Designing a nanobody against a streptococcal SRPBCC family protein

The target, an SRPBCC family protein from Streptococcus: MKTYTDKLVVNMKAEVAWEALKMMDKWLPNLSTNQAIHFEGGEDFFYEGRKYDIVTKEGIKMSCEISEVNEEAFWIEIHARHSLLHSILNCQVIPLTSSSCQLVRTQSYPGFVGFLFNLFFKRREAGETSEYLEVWKNYAQNQFQTL

The starting binder, a nanobody (VHH): QVQLVESGGGLVQAGGSLRLSCAASGRTSKIRKFGWYRQAPGKQRELVAAINRSDRPTYGDFVKGRFTISRGNAKNTVYLQMNSLSVEDTAVYYCAARILVFDGGYRVDPKRVYYWGQGTQVTVSS

Predicted complex (target, then binder):
């Protein structure tokens, strides 16, 4: 199974970065790979079991679910599917000091279809991993920097 | 360090209902999810229902609205209300609780530790 991991040290409290991660519906459309996010409204976005769709710039609909949330560890797991392609996204905020933390994102593509996808798209996936962390950081800074 | 005790299994006629209960004891504060799983002879154990700390349920596809998972007021008891039972629902039903263990602080893939009850038999007669 191939994985793409990137890390970014940021000058903010872990709790700030975590709150920004929980608001991912607000910044996921800002990634260069994404066109839109769709989900059933009428309640807060972030909870364990939340389903949503990401439409990529290419028009591919990825059906996503926040399958697990651990607030104590600042950790989530998201499963996304399109046809036979299955990806697993893990994000974690790791406290470093009282005013800094490390953002970690790992994307995995299990199975034979994931292996083939990885063979042909590895540069795109590495770039998306880094961009995810930057957009997440920027959102946290813009919304919560004074906190 | 977590003990799970199931109750409520038994024999029931097709179309009938049963309510399973699971009581958790021990170090329960770290439990992230409770679940009900089932295993029929010669088949793999499969998820029936799970419920998270926010009381949001997830169900296996075969449930089709017939079963409801819930938590008791004390939050250490989990129930499975099973309605419209059929012979295909015959299995041993297991309560499960799961925690996550993060080693070393830099890992995004934590260890999943499961605690299982002893199981309760559900038999649906035609």
């Amino acid at each position: 199974m191939k994985t793409y991991t990137d890390k970014l040290v940021v000058n903010m409290k872990a709790e700030v970065a975590w709150e920004a991660l929980k608001m991912m519906d607000k910044w996921l459309p800002n990634l260069s790979t994404n066109q839109a996010i769709h989900f059933e409204g009428g309640e807060d976005f972030f909870y364990e079991g939340r389903k949503y769709d990401i439409v990529t710039k290419e028009g591919i609909k990825m059906s996503c679910e926040i399958s697990e949330v651990n607030e104590e560890a600042f950790w989530i797991e998201i499963h996304a599917r399109h046809s036979l392609l299955h990806s697993i996204l893990n994000c974690q905020v790791i406290p470093l000091t009282s005013s800094s933390c490390q953002l970690v994102r790992t994307q995995s593509y299990p199975g034979f279809v994931g292996f083939l996808f990885n063979l042909f798209f590895k540069r795109r996936e590495a770039g998306e991993t880094s961009e995810y962390l930057e957009v997440w950081k920027n959102y946290a800074q813009n919304q919560f920097q004074t906190l | 360090q977590v003990q799970l005790v199931e109750s409520g299994g038994g024999l029931v006629q097709a179309g009938g209902s049963l309510r399973l209960s699971c009581a958790a004891s021990g170090r329960t504060s770290k439990i992230r999810k409770f679940g009900w799983y089932r295993q029929a002879p010669g088949k793999q154990r499969e998820l029936v229902a799970a419920i998270n700390r926010s009381d949001r349920p997830t169900y296996g596809d075969f449930v089709k609205g017939r079963f409801t998972i819930s938590r008791g007021n004390a939050k250490n008891t989990v129930y499975l209300q099973m309605n419209s039972l059929s012979v295909e629902d015959t299995a041993v039903y297991y309560c499960a609780a799961r925690i996550l263990v993060f080693d070393g602080g830099y890992r995004v893939d934590p260890k999943r530790v499961y605690y299982w009850g002893q199981g309760t038999q559900v038999t649906v007669s035609s």

The site on the target spans several strands, nearby loops and part of a helix. It includes acidic residues (Glu43, Glu48, Glu68, Glu72, Glu77), aromatic ones (Tyr47, Trp75) and neutral polar ones (Asn70, Asn90, Gln92, Thr106). All complexes here are modeled, and all binding outcomes are predictions rather than measurements.

Each step makes swaps in the reference, the best binder so far. Numbering is sequential along each chain and follows no antibody scheme. The starting binder has no reliable pose on the target.

1. Should we expect Arg32Leu + Phe102Ala + Tyr106Leu to leave binding intact, or change it? Change it, for the worse, by prediction. The swaps remove a positive charge from the binder's CDR1 loop and aromatic rings from CDR3. Neither version has a reliable pose, so contacts cannot explain the decline. The starting binder stays the reference.

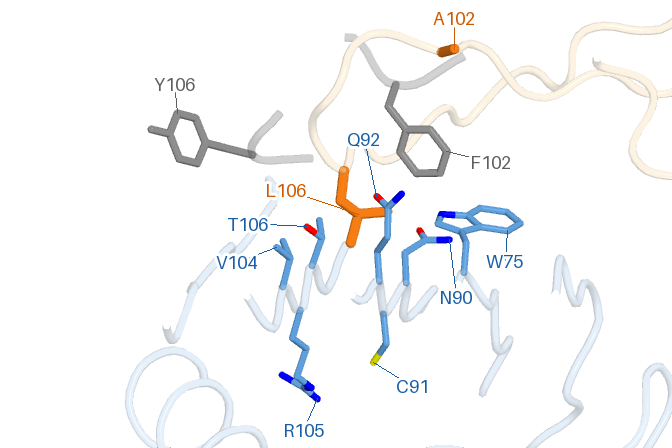
Tyr106Leu + Phe102Ala near target Trp75, Gln92 and Val104, with the old binder laid onto the new pose, old side chains gray, new ones orange and target residues blue. Dashes in these pictures mark polar contacts in a single prediction; the text goes by what most predictions agree on, which may be fewer bonds.

2. Is the Phe102Thr + Gly105Ile variant better, worse or tied? Predicted worse. In CDR3, an aromatic ring becomes a small polar group, and a flexible glycine gains a branched side chain. The binder's placement remains uncertain, leaving the cause unknown, and both swaps are dropped.

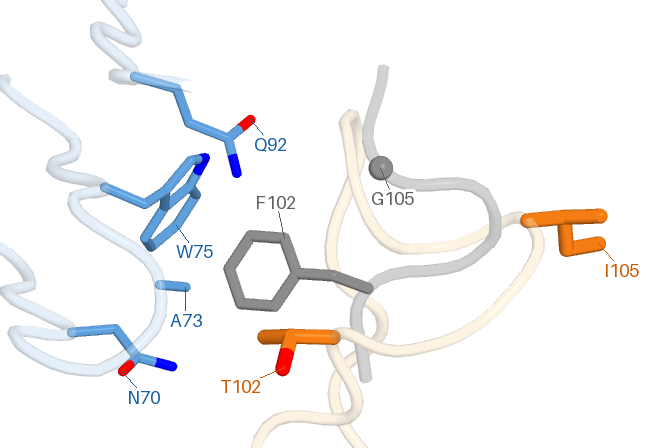
Phe102Thr + Gly105Ile with target Asn70, Ala73, Trp75 and Gln92.

3. How does Arg56Tyr + Phe102Ile rate as a modification? Most likely harmful to predicted binding. CDR2 loses a positive charge, while CDR3 trades a ring for a smaller hydrophobic group. There are no dependable contacts to interpret, and the reference stands.

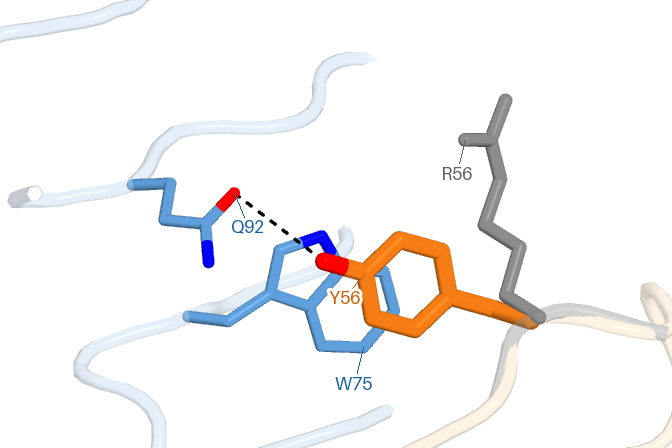
Arg56Tyr near target Trp75 and Gln92, with the old binder laid onto the new pose.

4. Is this binder improved by Gly105Trp + Arg112Phe? It appears not; predicted binding worsens. CDR3 gains aromatic bulk and loses a positive charge. Rings can bury a broad surface, but these bring no settled pose from which to read a cause. Neither is kept.

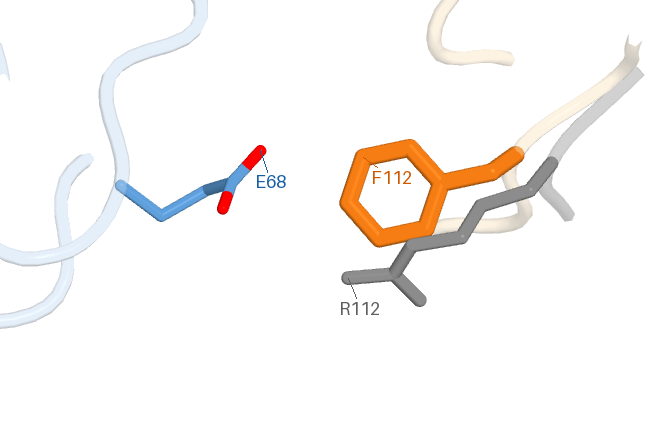
Arg112Phe near target Glu68, with the old binder laid onto the new pose.

5. Is the Arg56Asp + Leu100Ser variant worse at binding than the reference? Yes, it is predicted to be worse. A CDR2 charge turns from positive to negative, and a hydrophobic CDR3 side chain becomes small and polar. The pose is again too uncertain to explain why, and the swaps are discarded.

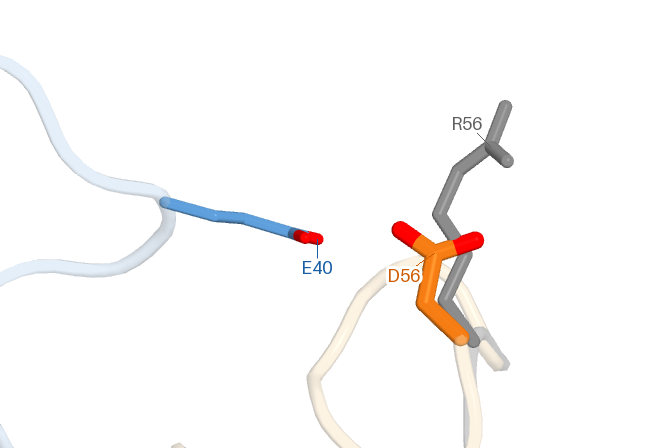
Arg56Asp near target Glu40, with the old binder laid onto the new pose.

6. Should we expect Arg32Asn + Tyr106Gln + Arg107Asn to leave binding intact, or change it? Change it, for the better, in the model, and a reliable pose emerges. In CDR1, Asn32 hydrogen-bonds to target Glu68. In CDR3, Gln106 makes no lasting contact and Asn107 only grazes target Gln92. The short amide at 32 plausibly helps, though no swap is tested alone. This variant becomes the reference.

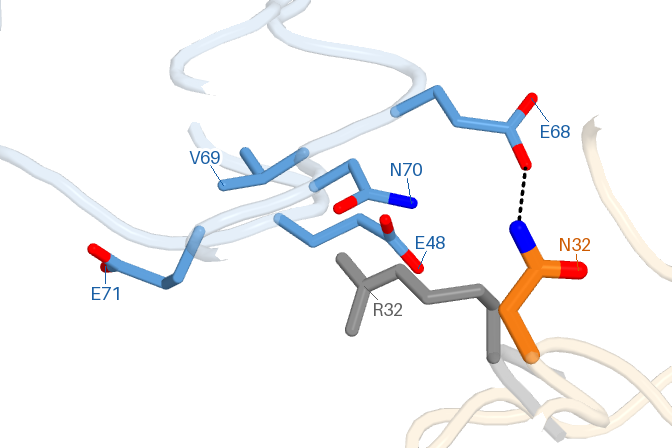
Arg32Asn with target Glu48, Glu68, Val69 and Asn70.

7. Is the Leu100Asn + Phe102Gln variant better, worse or tied? Predicted far worse. In the reference CDR3, Leu100 rests against target Trp75, and Phe102 nestles among target Asn70, Ala73, Trp75 and Gln92. With amides in their place, the reliable pose disappears. Polar groups are costly to bury and probably cover this patch poorly. The reference stands.

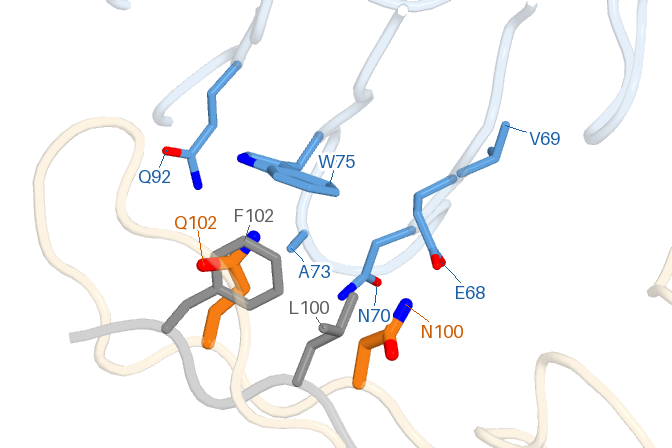
Leu100Asn + Phe102Gln with target Asn70, Ala73, Trp75 and Gln92.

8. How does Ile99Glu + Val108Pro rate as a modification? Most likely neutral for predicted binding. CDR3 position 99 has no lasting target contact with either side chain. At 108, proline preserves both valine's backbone hydrogen bond to target Trp75 and its packing against target Val104, which may explain the tie. Neither swap is carried forward.

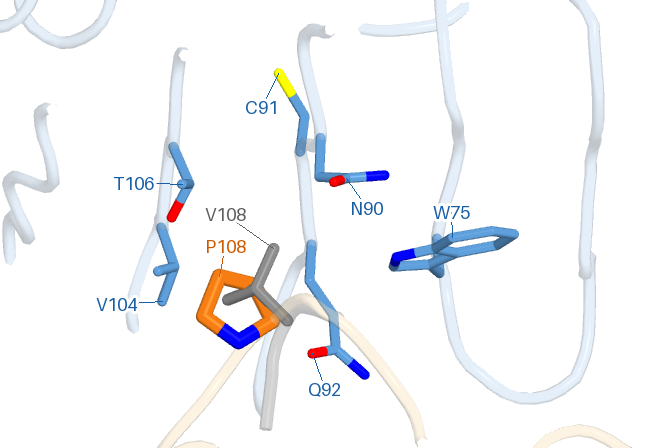
Val108Pro with target Trp75, Asn90, Gln92 and Val104.

9. Is this binder improved by Arg53His + Phe102Ala? It appears not; predicted binding worsens sharply. Arg53 in CDR2 forms a salt bridge with target Glu72, which the shorter, mostly neutral histidine is unlikely to sustain. Alanine lacks the ring that Phe102 lays against target Trp75 and its neighbors. Either loss could explain why the pose becomes uncertain, and both swaps are dropped.

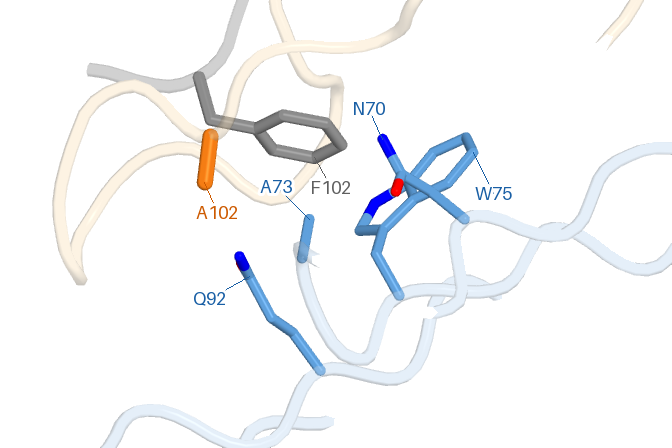
Phe102Ala with target Asn70, Ala73, Trp75 and Gln92.

10. Is the Ser29Asp + Arg98Phe variant worse at binding than the reference? No, they are predicted to be comparable. CDR1 position 29 stays out of regular contact. In CDR3, Phe98 lies against target Glu68 where arginine forms a salt bridge. Meanwhile, target Glu48 gains a salt bridge with binder Lys33 and loses a hydrogen bond with binder Asn52. These changes may offset one another, and the reference is unchanged.

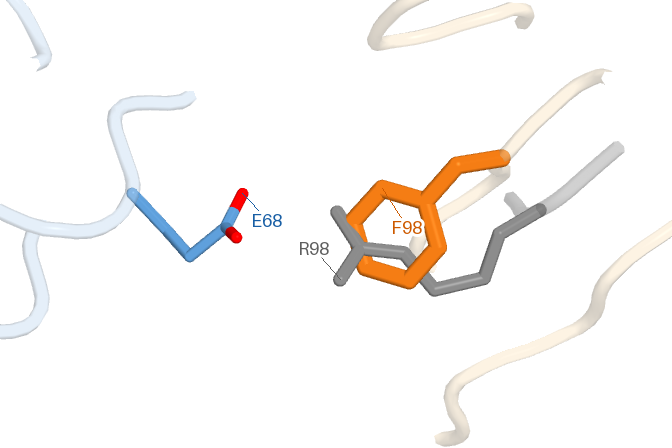
Arg98Phe with target Glu68.

11. Should we expect Val108Gly + Asp109Ile to leave binding intact, or change it? Change it, for the better, by prediction. Asp109 in CDR3 holds a negative charge close to target Glu77, whereas isoleucine is uncharged and packs against target Thr106. Binder Gly108 gives up contact with target Val104 but keeps the backbone hydrogen bond to target Trp75. Relief of repulsion is a plausible reason, although the swaps are not separated. Both enter the reference.

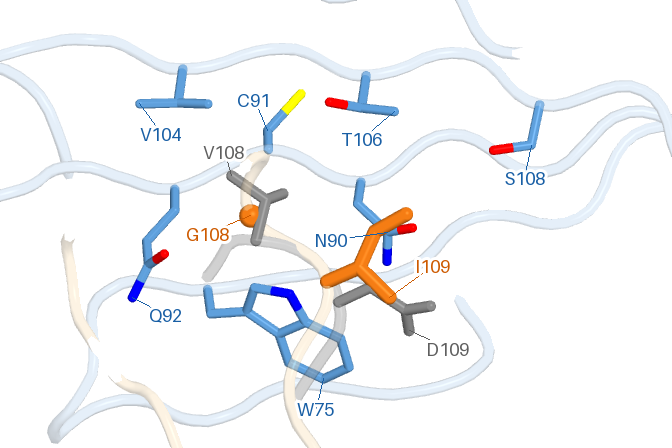
Val108Gly + Asp109Ile with target Trp75, Asn90, Val104 and Thr106.

12. Is the Ser54Arg + Phe102Ile variant better, worse or tied? A predicted tie. CDR2 position 54 merely shifts a glancing contact from target Glu48 to Glu71. Binder Ile102 still meets target Asn70, Ala73 and Trp75 but loses Gln92, while binder Asn107 gains a hydrogen bond to target Lys7. Isoleucine thus seems tolerable here, though it is part of a losing pair in step 3. The reference keeps Ser54 and Phe102.

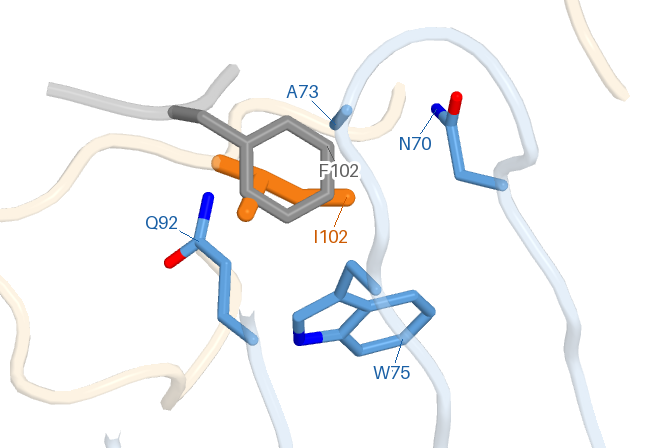
Phe102Ile with target Asn70, Ala73, Trp75 and Gln92.

13. How does Gly105Glu + Tyr114Asp rate as a modification? Most likely beneficial to predicted binding. Neither CDR3 position has a lasting contact beforehand, and afterward only Glu105 brushes target Lys7. The clearer gains lie in CDR1: Asn32 adds hydrogen bonds to target Asn70 and the backbone of target Val69, and Lys33 forms a salt bridge with target Glu48. The effect may be indirect, through how the loops sit. Both swaps are kept.

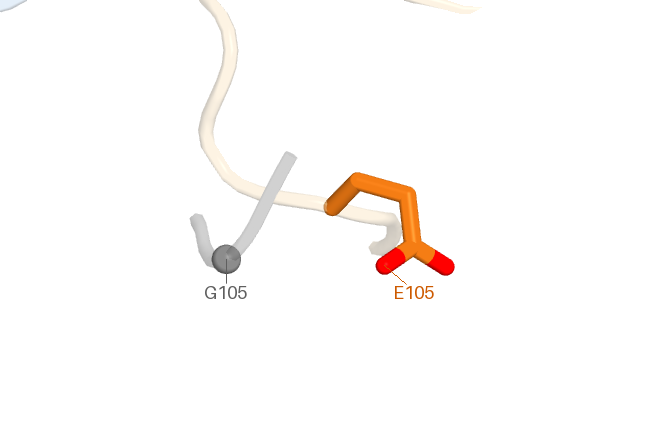
Gly105Glu, with no target residue close enough to be drawn.

14. Is this binder improved by Asn32Tyr + Arg53His? It appears not; predicted binding worsens. Binder Tyr32 packs along target Glu68, Val69 and Asn70, but retains only the hydrogen bond to Glu68. Binder His53 leans on target Glu71 in place of the salt bridge with Glu72. Other contacts rearrange, including a new salt bridge from binder Lys33 to target Glu68. The gains apparently fail to repay the lost polar bonds, and the reference stands.

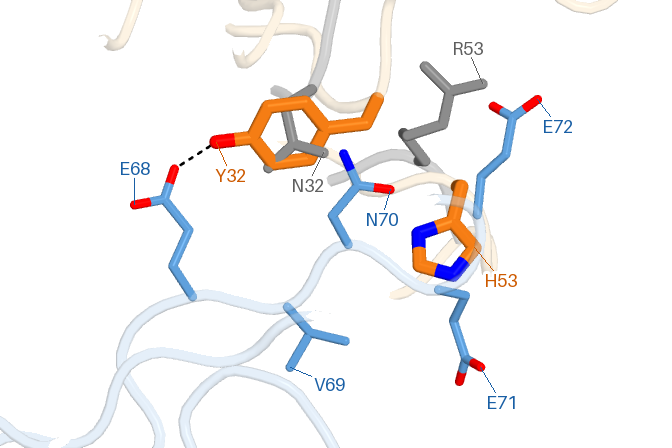
Asn32Tyr + Arg53His with target Glu68, Val69, Asn70, Glu71 and Glu72.

15. Is the Leu100Lys + Phe102Trp variant worse at binding than the reference? Yes, far worse in the model, with no dependable pose. In the reference, Leu100 touches target Glu68 and Trp75, and Phe102 touches target Ala73, Trp75 and Gln92. Lysine may be costly to bury even beside a glutamate, or tryptophan may be too large. Neither is kept.

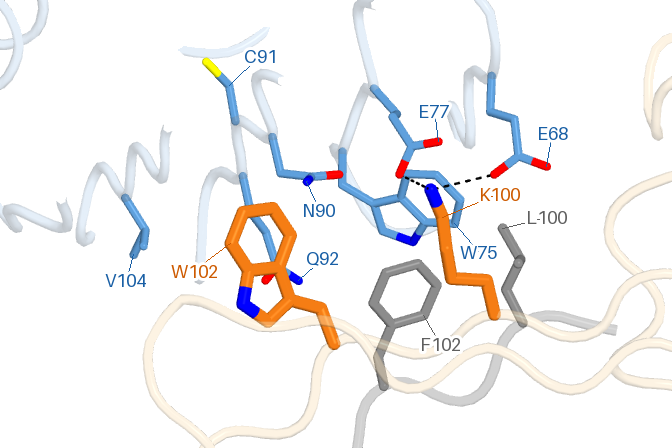
Leu100Lys + Phe102Trp with target Glu68, Trp75, Glu77 and Gln92.

16. Should we expect Asn32Arg + Gly108Pro to leave binding intact, or change it? Change it, much for the worse, by prediction, and the pose becomes uncertain. The long arginine may not fit where binder Asn32 bonds to target Glu68, Val69 and Asn70. Proline stiffens the backbone that bonds to target Trp75; it is tolerated in step 8, but its neighbors have since changed. Suspicion leans toward arginine without clearing proline, and both are dropped.

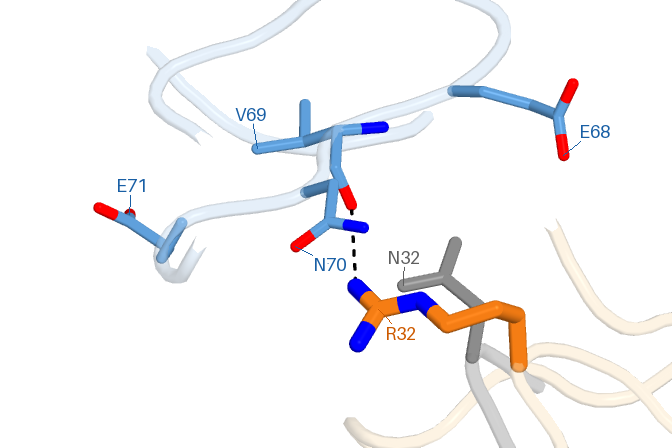
Asn32Arg with target Glu68, Val69, Asn70 and Glu71.

17. Is the Asp55Gly + Arg112Lys variant better, worse or tied? Predicted better. CDR2 position 55 has no lasting contact either way, and Lys112 in CDR3 keeps arginine's salt bridges with target Glu68 and Glu77. Binder Ile109 gains packing against target Asn90. Shedding a negative charge may suit this acidic site, but the contacts explain little of the gain. Both swaps are kept.

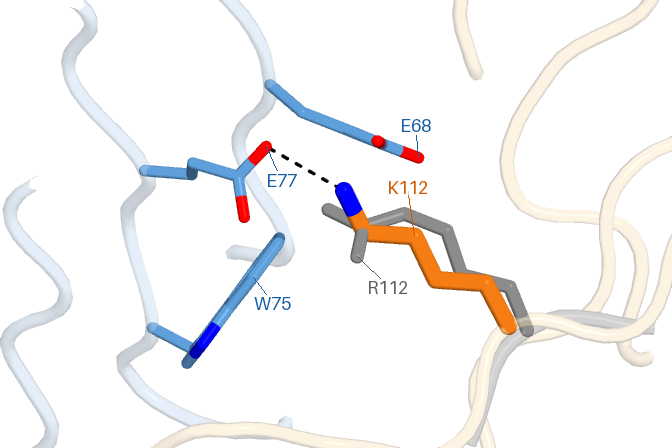
Arg112Lys with target Glu68, Trp75 and Glu77.

The best design overall comes from step 17 and carries Arg32Asn + Asp55Gly + Gly105Glu + Tyr106Gln + Arg107Asn + Val108Gly + Asp109Ile + Arg112Lys + Tyr114Asp. It has a confidently modeled interface and is predicted to bind far better than the start.

Its sequence: QVQLVESGGGLVQAGGSLRLSCAASGRTSKINKFGWYRQAPGKQRELVAAINRSGRPTYGDFVKGRFTISRGNAKNTVYLQMNSLSVEDTAVYYCAARILVFDGEQNGIPKKVDYWGQGTQVTVSS

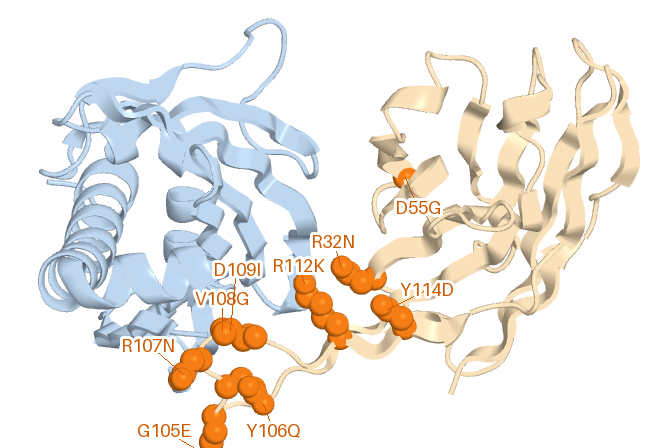
The whole final complex, with the target pale blue, the binder pale orange and side chains that differ from the start as orange spheres.

The predictions favor a binder that covers target Trp75 with hydrophobic side chains. Binder Leu100, Phe102 and Pro110 do this, with Phe102 also reaching target Ala73 and Gln92; isoleucine appears a possible substitute at 102. Nearby, binder Ile109 packs against target Asn90 and Thr106, and the backbones of binder Asn107 and Gly108 hydrogen-bond to target Thr106 and Trp75, respectively.

Around that patch, the predictions favor positive side chains facing the target's glutamates. Binder Lys33 pairs with target Glu48, Arg53 with target Glu72, Arg56 with target Glu43, and Lys112 with target Glu68 and Glu77. Binder Arg98 also pairs with target Glu68 but seems replaceable. At binder position 32, the favored residue is a short amide that can hydrogen-bond to target Glu68, Asn70 and the Val69 backbone.

The predictions disfavor binders with polar or charged residues at 100; small, polar or oversized ones at 102; bulky ones at 32; an acid at 109; or no positive charge at 53, 56 or 112. Because every step combines swaps, each of these preferences remains an inference.